# Side-chain recognition between a minibinder and a bacterial short-chain dehydrogenase/reductase

Target, the bacterial short-chain dehydrogenase/reductase Sdr (possibly one domain of it): MSINVTGKVIVITGASSGLGDATARHLAAQGARVVLGAWRLERIEAVAEAIRADGGEALALKTDVTRADQVKALVRLAVDSFGRVDVMINNAGLMPHSPLVRPTRQEL

Starting minibinder, 74 residues: MTYEEMKKEFERLVEEKIKEYKKDFPGFSDEMADIFRDIFQSFLDYLKKEGKGGNYNYDLKKIIRPFQIFFFLD

This is the structural model for those sequences.
């Protein structure tokens, strides 16, 4: 079991998909605290509840990933609840036109 | 293709992305690369589980390319 993500706060968009679900559960099982955003709240809430039932830490927020204000709200939830964000995974199938970037918390 | 063939190509593509991150972001650390690999290991585990009948004919570029991973430096 990897410890590279233990204690990290990881924000995941598109977490209601089969791959996003699997990723969230995998990272939480390795000790990450996961914050899940997707359009279908009932799906990501079920993922979050399953993670918590296994002893992990997870939060869910309905998020339209095409809306910058909603993505900012998702990141803010992570900061407010866990004190930081270490990693963000965009799994919604969107490809920004910008080059690879490392956003600050304010630039999200 | 077999699982081992799929895994080899998957890992090659992941290492290719890591090289791009290292080139584009001077502060991209070995710790970040390990986290990156751990995230993509979860993808690989998922694909192994979904490959019923022992056949793993995935378009790996279409699976990996939509994912963007951002590291916060604070």
């Amino acid at each position: 079991m990897s410890i590279n993500v233990t204690g990290k706060v990881i924000v995941i968009t598109g977490a209601s998909s089969g791959l996003g679900d699997a990723t969230a559960r995998h990272l939480a099982a390795q000790g990450a605290r996961v914050v899940l955003g997707a359009w279908r709240l009932e799906r990501i809430e079920a993922v979050a509840e399953a993670i918590r039932a296994d002893g992990g830490e997870a939060l869910a927020l309905k998020t339209d990933v095409t809306r910058a204000d909603q993505v900012k709200a998702l990141v803010r939830l992570a900061v407010d609840s866990f004190g930081r964000v270490d990693v963000m995974i965009n799994n919604a199938g969107l490809m920004p036109h910008s080059p690879l970037v490392r956003p600050t918390r304010q630039e999200l | 293709m077999t699982y081992e063939e799929m895994k080899k190509e998957f890992e090659r593509l992941v290492e290719e992305k890591i090289k791009e991150y290292k080139k584009d972001f001077p502060g991209f650390s070995d710790e970040m690369a390990d986290i990156f690999r751990d995230i993509f290991q979860s993808f690989l585990d998922y694909l192994k589980k979904e490959g019923k009948g022992g056949n793993y004919n995935y378009d790996l570029k279409k699976i990996i390319r939509p994912f963007q991973i951002f590291f916060f430096l604070d």

The site had two main parts. The binder's second helix lay against a target helix bearing Leu19, Thr23, His26 and Leu27, and reached the target's N-terminal loop. The binder's C-terminal strand and adjoining loop formed backbone hydrogen bonds with target Asp86, Met88 and Asn90, beside the target loop spanning Leu100 to Leu108.

All structures and binding outcomes here were computed, not measured. Each variant was compared with the template, the best design up to that point.

## 1. F43W+F70N+F71E

Binder Phe43 touched target Leu19 and Thr23, Phe70 target Pro103, and Phe71 target Val87. The variant ranked about level with the template and was not kept. Trp43 hydrogen-bonded to target Thr23, while the strand replacements lost their packing. Asn70 retained the backbone bond to target Met88, so gains and losses may have cancelled.

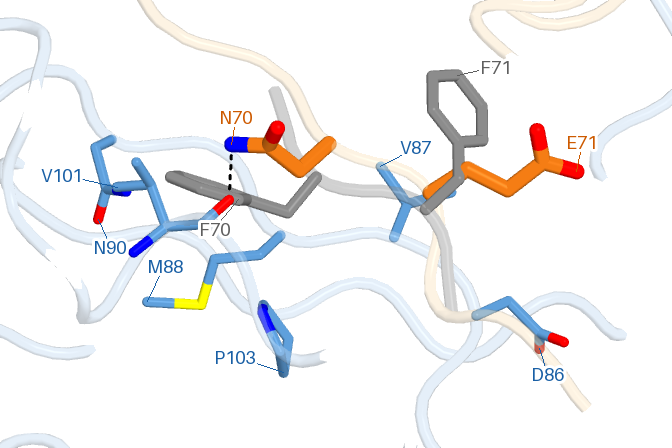
F70N and F71E near target Val87, Met88 and Pro103, with old side chains gray, new ones orange and target residues blue. In every panel, a dashed line is a polar contact in that particular model; some don't hold up in repeat predictions, and the text doesn't count them.

## 2. F25Y+D34G+L73F

Binder Phe25 rested on target Leu100, Asp34 on target Asn4, and Leu73 on target Arg102. This variant ranked higher and became the template. Tyr25 and Gly34 only grazed the target, whereas Phe73 lay against target Asp86. The ring may have seated the tail better, although no replacement was tested alone.

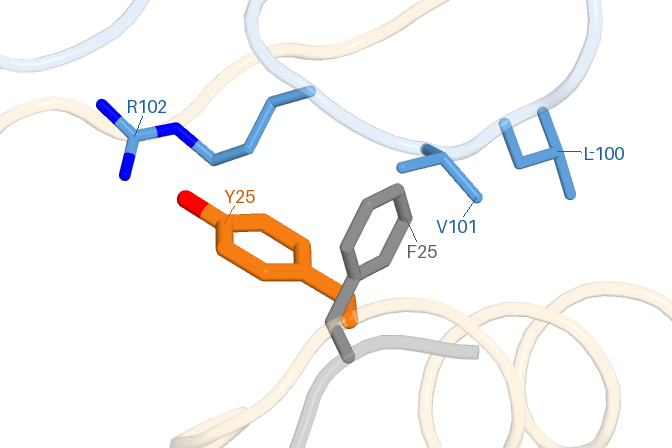
F25Y beside target Leu100, Val101 and Arg102.

## 3. Q41Y

Binder Gln41 had no persistent contact with the target. With tyrosine there, the design ranked lower. Tyr41 found no partner either, so the contacts did not explain the loss.

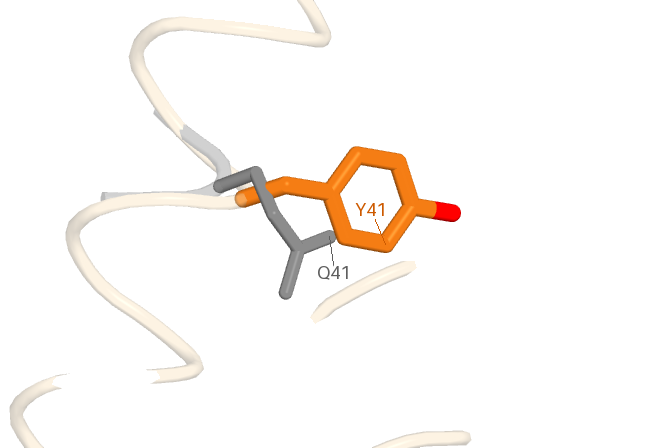
Q41Y, with no target residue near enough to draw.

## 4. Y25F+I35E+I69D

Binder Tyr25 grazed target Arg102, Ile35 covered target Asn4 and Val5, and Ile69 met target Ile89. By the model, the variant was far less likely to bind. It could not be placed reliably, perhaps because two carboxylates would have had to shed water against nonpolar surfaces.

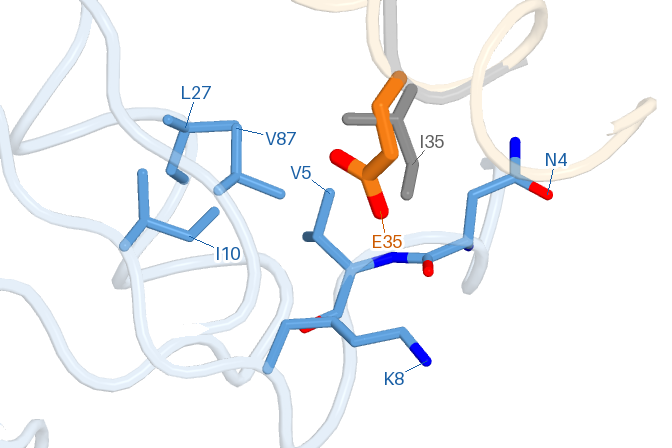
I35E, overlaid on the template's pose, near target Asn4, Val5 and Lys8.

## 5. F72M

Binder Phe72 spanned target Val85 through Met88. The methionine variant ranked lower. Met72 kept the backbone bond to target Asp86 but lost target Val87, and some helix contacts lapsed. A flexible chain probably covered this patch less well than a flat ring.

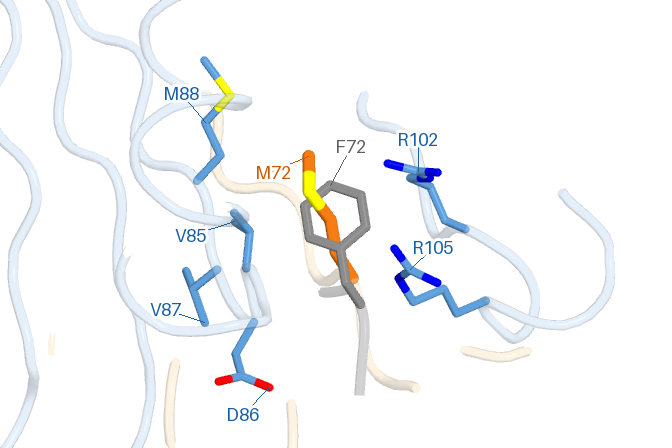
F72M against target Val85, Asp86, Val87 and Met88.

## 6. Y25L+F43D+F72S

Binder Tyr25 lay near target Arg102, Phe43 on target Leu19 and Thr23, and Phe72 across target Val85 through Met88. The combination ranked far lower. In a shifted pose, Leu25 reached target Leu100 and Asp43 hydrogen-bonded to target Thr23, but Ser72 merely brushed target Arg84. Losing that ring and putting charge beside target Leu19 were both plausible costs.

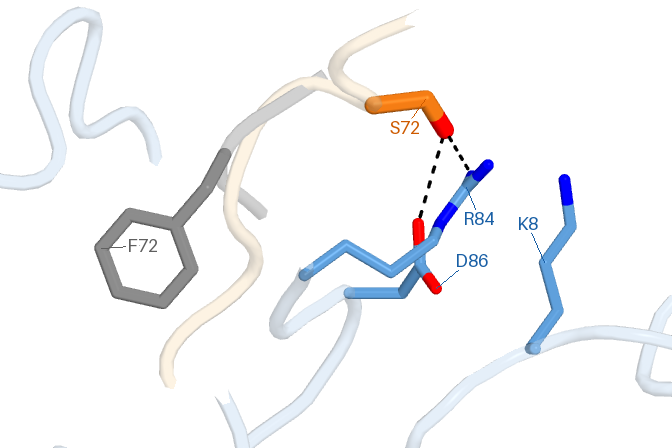
F72S near target Arg84 and Asp86, with the old binder overlaid on the new pose.

## 7. F72L

Besides its ring contacts, binder Phe72 made a backbone bond to target Asp86. Leucine left the design less likely to bind, by the model. Leu72 kept that bond and touched target Val85 and Leu108, but not Val87 or Met88. Hydrophobicity alone was apparently insufficient.

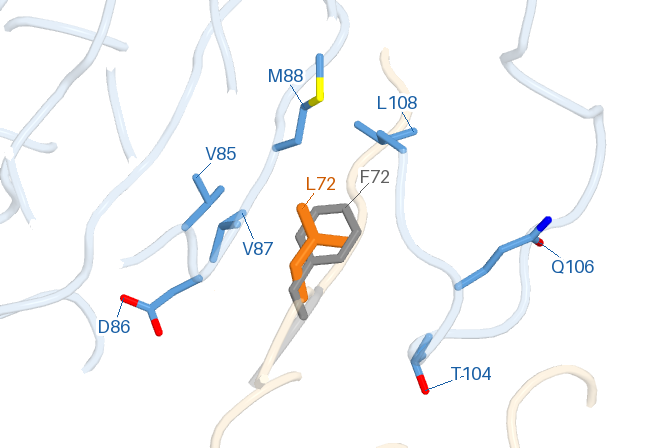
F72L among target Val85, Met88 and Leu108.

## 8. I39Y+S42T+P66L

Binder Ile39 contacted target Leu27 and Ile89, Ser42 target Thr23 and His26, and Pro66 target Gly93. The variant ranked far lower, and no dependable complex emerged. Tyrosine may have crowded a snug space, or the loop may have needed proline's rigidity.

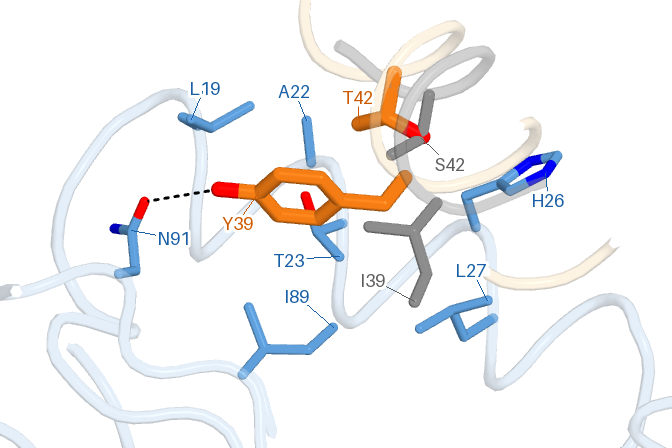
I39Y and S42T near target Thr23, His26, Leu27 and Ile89.

## 9. S42N+F43V+F67H

Binder Ser42 hydrogen-bonded to target Thr23. Phe43 and Phe67 shared target Leu19, with Phe67 also on target Ile89 and Asn91. This set ranked lower. The pose moved, Asn42 lacked the hydrogen bond, Val43 kept only target Leu19, and His67 scarcely reached the target. Lost nonpolar packing at position 67 was one likely contributor.

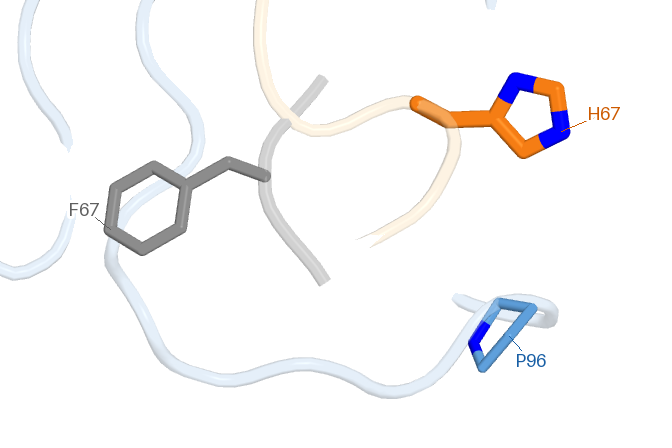
F67H near target Pro96, with the old binder overlaid on the new pose.

## 10. Y21R

Tyr21, in the binder's first helix, leaned on target Leu100. The model judged the variant less likely to bind. Arg21 met target Leu108 instead and the binder shifted, suggesting that the ring had helped set its orientation.

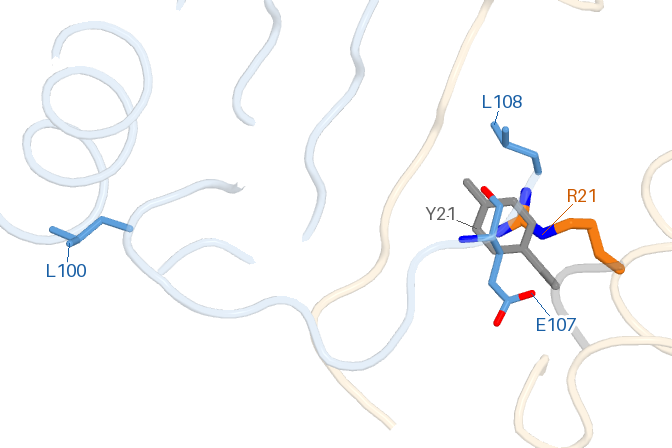
Y21R near target Leu100, Glu107 and Leu108.

## 11. S42T+Y46H

Binder Ser42 bonded to target Thr23, and Tyr46 covered target Gly18, Leu19 and Ala22. The ranking was essentially unchanged, and the template stayed. Thr42 lacked the hydrogen bond but picked up target Ala22, which His46 had released, possibly an even trade.

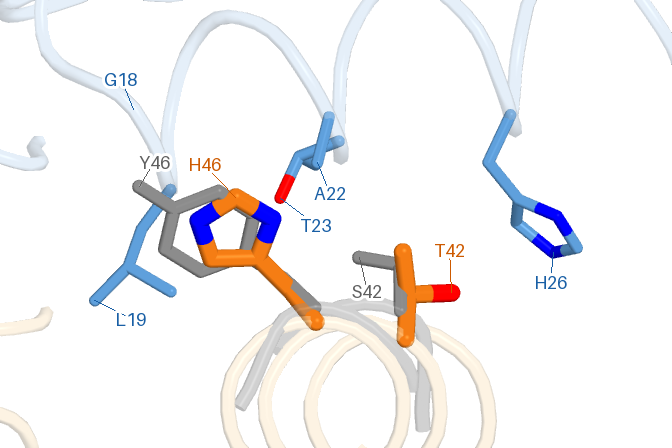
S42T and Y46H along target Gly18, Leu19, Ala22 and His26.

## 12. I35V+F43V

In the binder's second helix, Ile35 touched target Asn4 and Val5, and Phe43 target Leu19 and Thr23. The pair ranked higher and was carried forward. Val35 added target Lys8, Val43 retained target Leu19, and binder Asp38 gained target Val5. Smaller side chains may have let the helix settle, though neither could be credited alone.

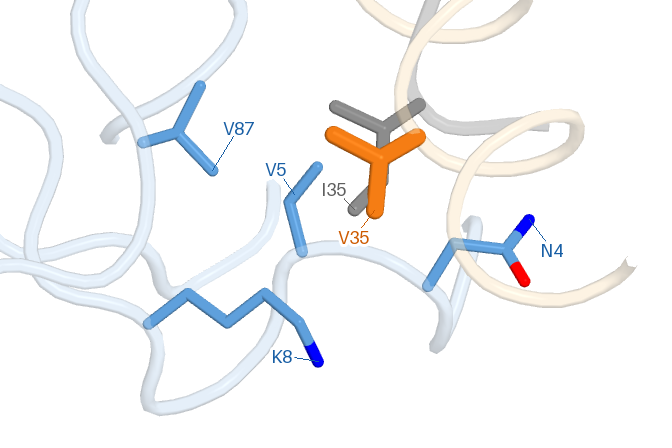
I35V beside target Asn4, Val5 and Lys8.

## 13. Y25L+F72L

Binder Tyr25 now had no lasting contact, while Phe72 touched target Val85 through Met88, Pro103 and Leu108. The variant ranked far lower. Leu25 found no partner, and Leu72 kept only target Val85 and its backbone bond. As in variant 7, losing the ring probably mattered.

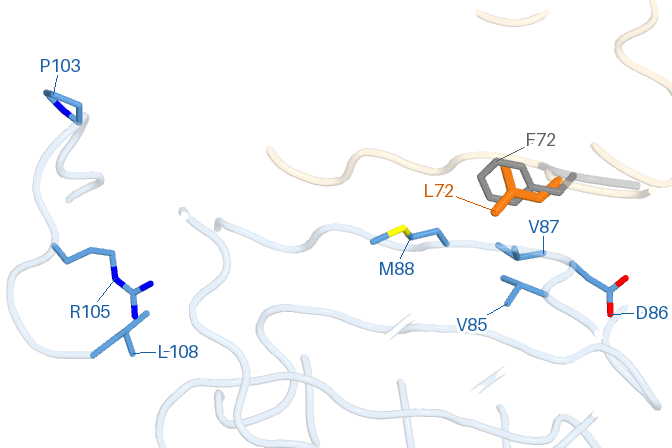
F72L among target Val85, Val87, Pro103 and Leu108.

## 14. Q68R

Gln68, on the binder's strand, paired its backbone with target Asn90. Arginine ranked lower. The pairing survived, but binder Phe72 lost target Leu108 and Asp74 lost its salt bridge to target Arg105, suggesting an indirect disturbance of the tail.

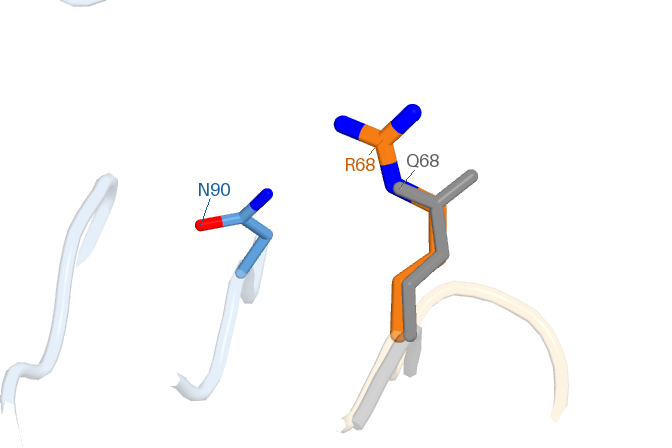
Q68R beside target Asn90, with the old binder overlaid on the new pose.

## 15. S42A

In this template, binder Ser42 touched target His26 without hydrogen-bonding to target Thr23. The alanine variant was more likely to bind, by the model, and became the template. Ala42 nestled against both residues. Removing a hydroxyl with no target partner probably helped, as may alanine's preference for helices.

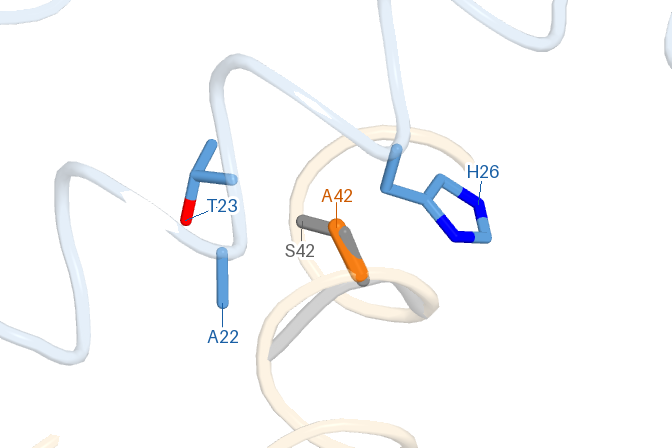
S42A facing target Ala22, Thr23 and His26.

## 16. I69T+F72Y+F73A

Binder Ile69 brushed target Val87 and Met88, Phe72 occupied the patch around target Val85, and Phe73 met target Lys8 and Asp86. The result ranked far lower. Thr69 stayed marginal, while a changed pose took Tyr72 and Ala73 toward target Val101. The added hydroxyl or the missing neighboring ring may have dislodged the tail.

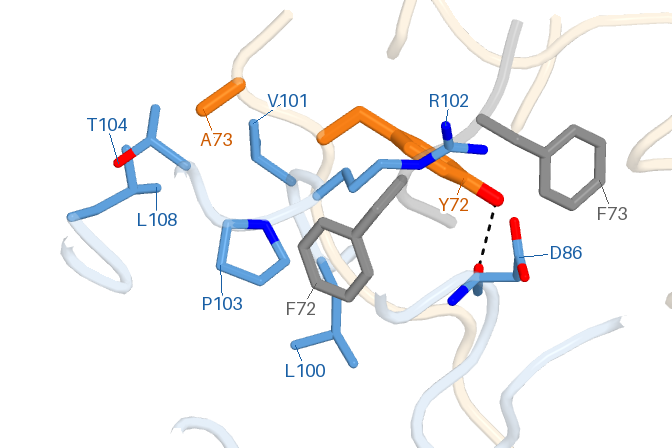
F72Y and F73A near target Asp86, Val101 and Pro103.

## 17. F67M+F72H

Binder Phe67 contacted target Leu19, Ile89 and Asn91, and Phe72 target Val85 through Val87, Pro103 and Leu108. Binding was far less likely, by the model. Met67 made only glancing contacts and His72 kept just its backbone bond to target Asp86. Backbone pairing apparently could not compensate for lost packing at both ends of the strand.

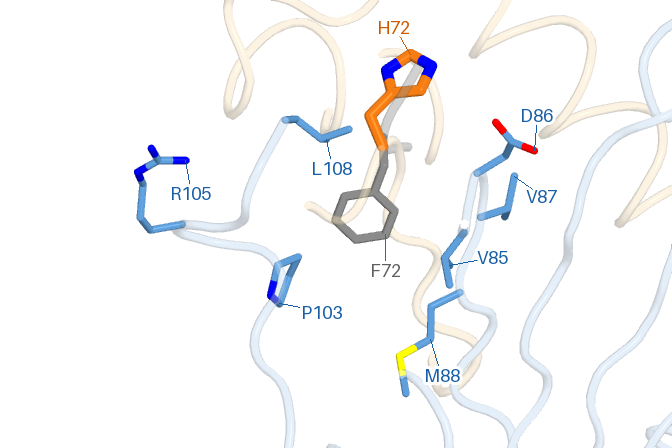
F72H among target Val85, Asp86, Val87 and Leu108.

## 18. A42S+F70W+F73M

Binder Ala42 touched target Thr23 and His26, Phe70 target Met88 and Arg102, and Phe73 target Lys8 and Asp86. This variant ranked far lower. Trp70 engaged the loop around target Leu100 broadly, but Ser42 lost target Thr23, Met73 lost both partners, and binder Pro66 left the target. Those losses seemingly outweighed any gain from the larger ring.

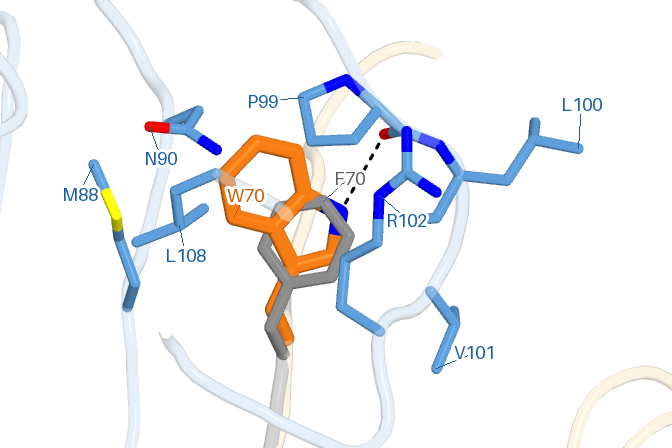
F70W near target Met88, Asn90, Leu100 and Leu108.

## 19. T2N+E31R+D45L

Binder Thr2 had no regular contact, Glu31 formed a salt bridge with target Lys8, and Asp45 hydrogen-bonded to target His26. The variant ranked higher and was adopted. Asn2 remained free, Arg31 sat near the like charge of target Lys8, and Leu45 only skimmed target His26. Although binder Phe72 gained packing against target Arg105, the contacts did not readily explain the improvement.

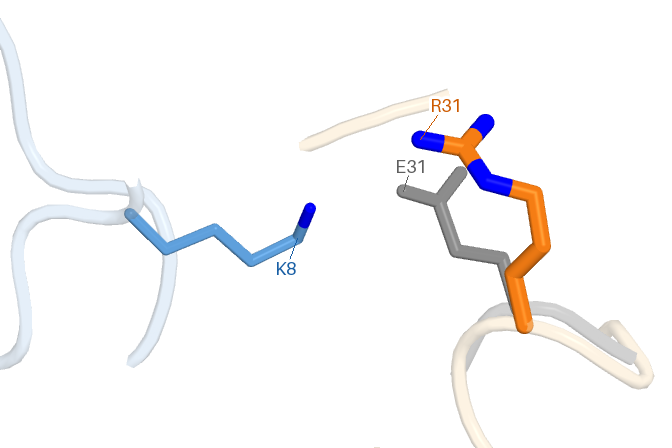
E31R beside target Lys8.

## What the predictions favored

Variant 19 was the best design overall: MNYEEMKKEFERLVEEKIKEYKKDYPGFSDRMAGVFRDIFQAVLLYLKKEGKGGNYNYDLKKIIRPFQIFFFFD

It carried T2N+F25Y+E31R+D34G+I35V+S42A+F43V+D45L+L73F, ranked far higher than the start, and had a confidently predicted interface.

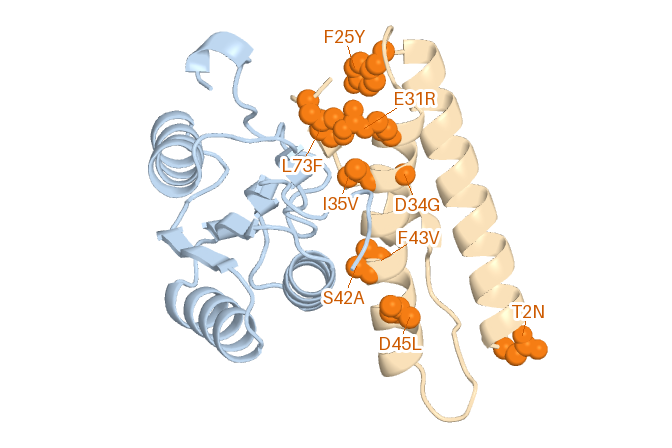
The final complex, with the target pale blue, the binder pale orange and side chains changed from the start as orange spheres.

The predictions favored a binder backbone paired with target Asp86, Met88 and Asn90, supported by phenylalanines. Binder Phe72 was the clearest preference, since methionine and leucine each ranked lower alone. Evidence for Phe67 and Phe73 came only from combinations, while Tyr21, Gln41 and Gln68 each outranked their one alternative.

Along the binder's second helix, the model favored compact nonpolar side chains: Ala42 against target Thr23 and His26 and, less certainly, Val35, Ile39 and Val43. Binder Asp38 supplied hydrogen bonds to target Ser2 and Asn4, and Tyr46 covered target Leu19.

Judging from combined replacements, the changes to avoid were carboxylates at binder positions 35, 43 and 69, extra bulk at 39, and polar side chains at 67 and especially 72.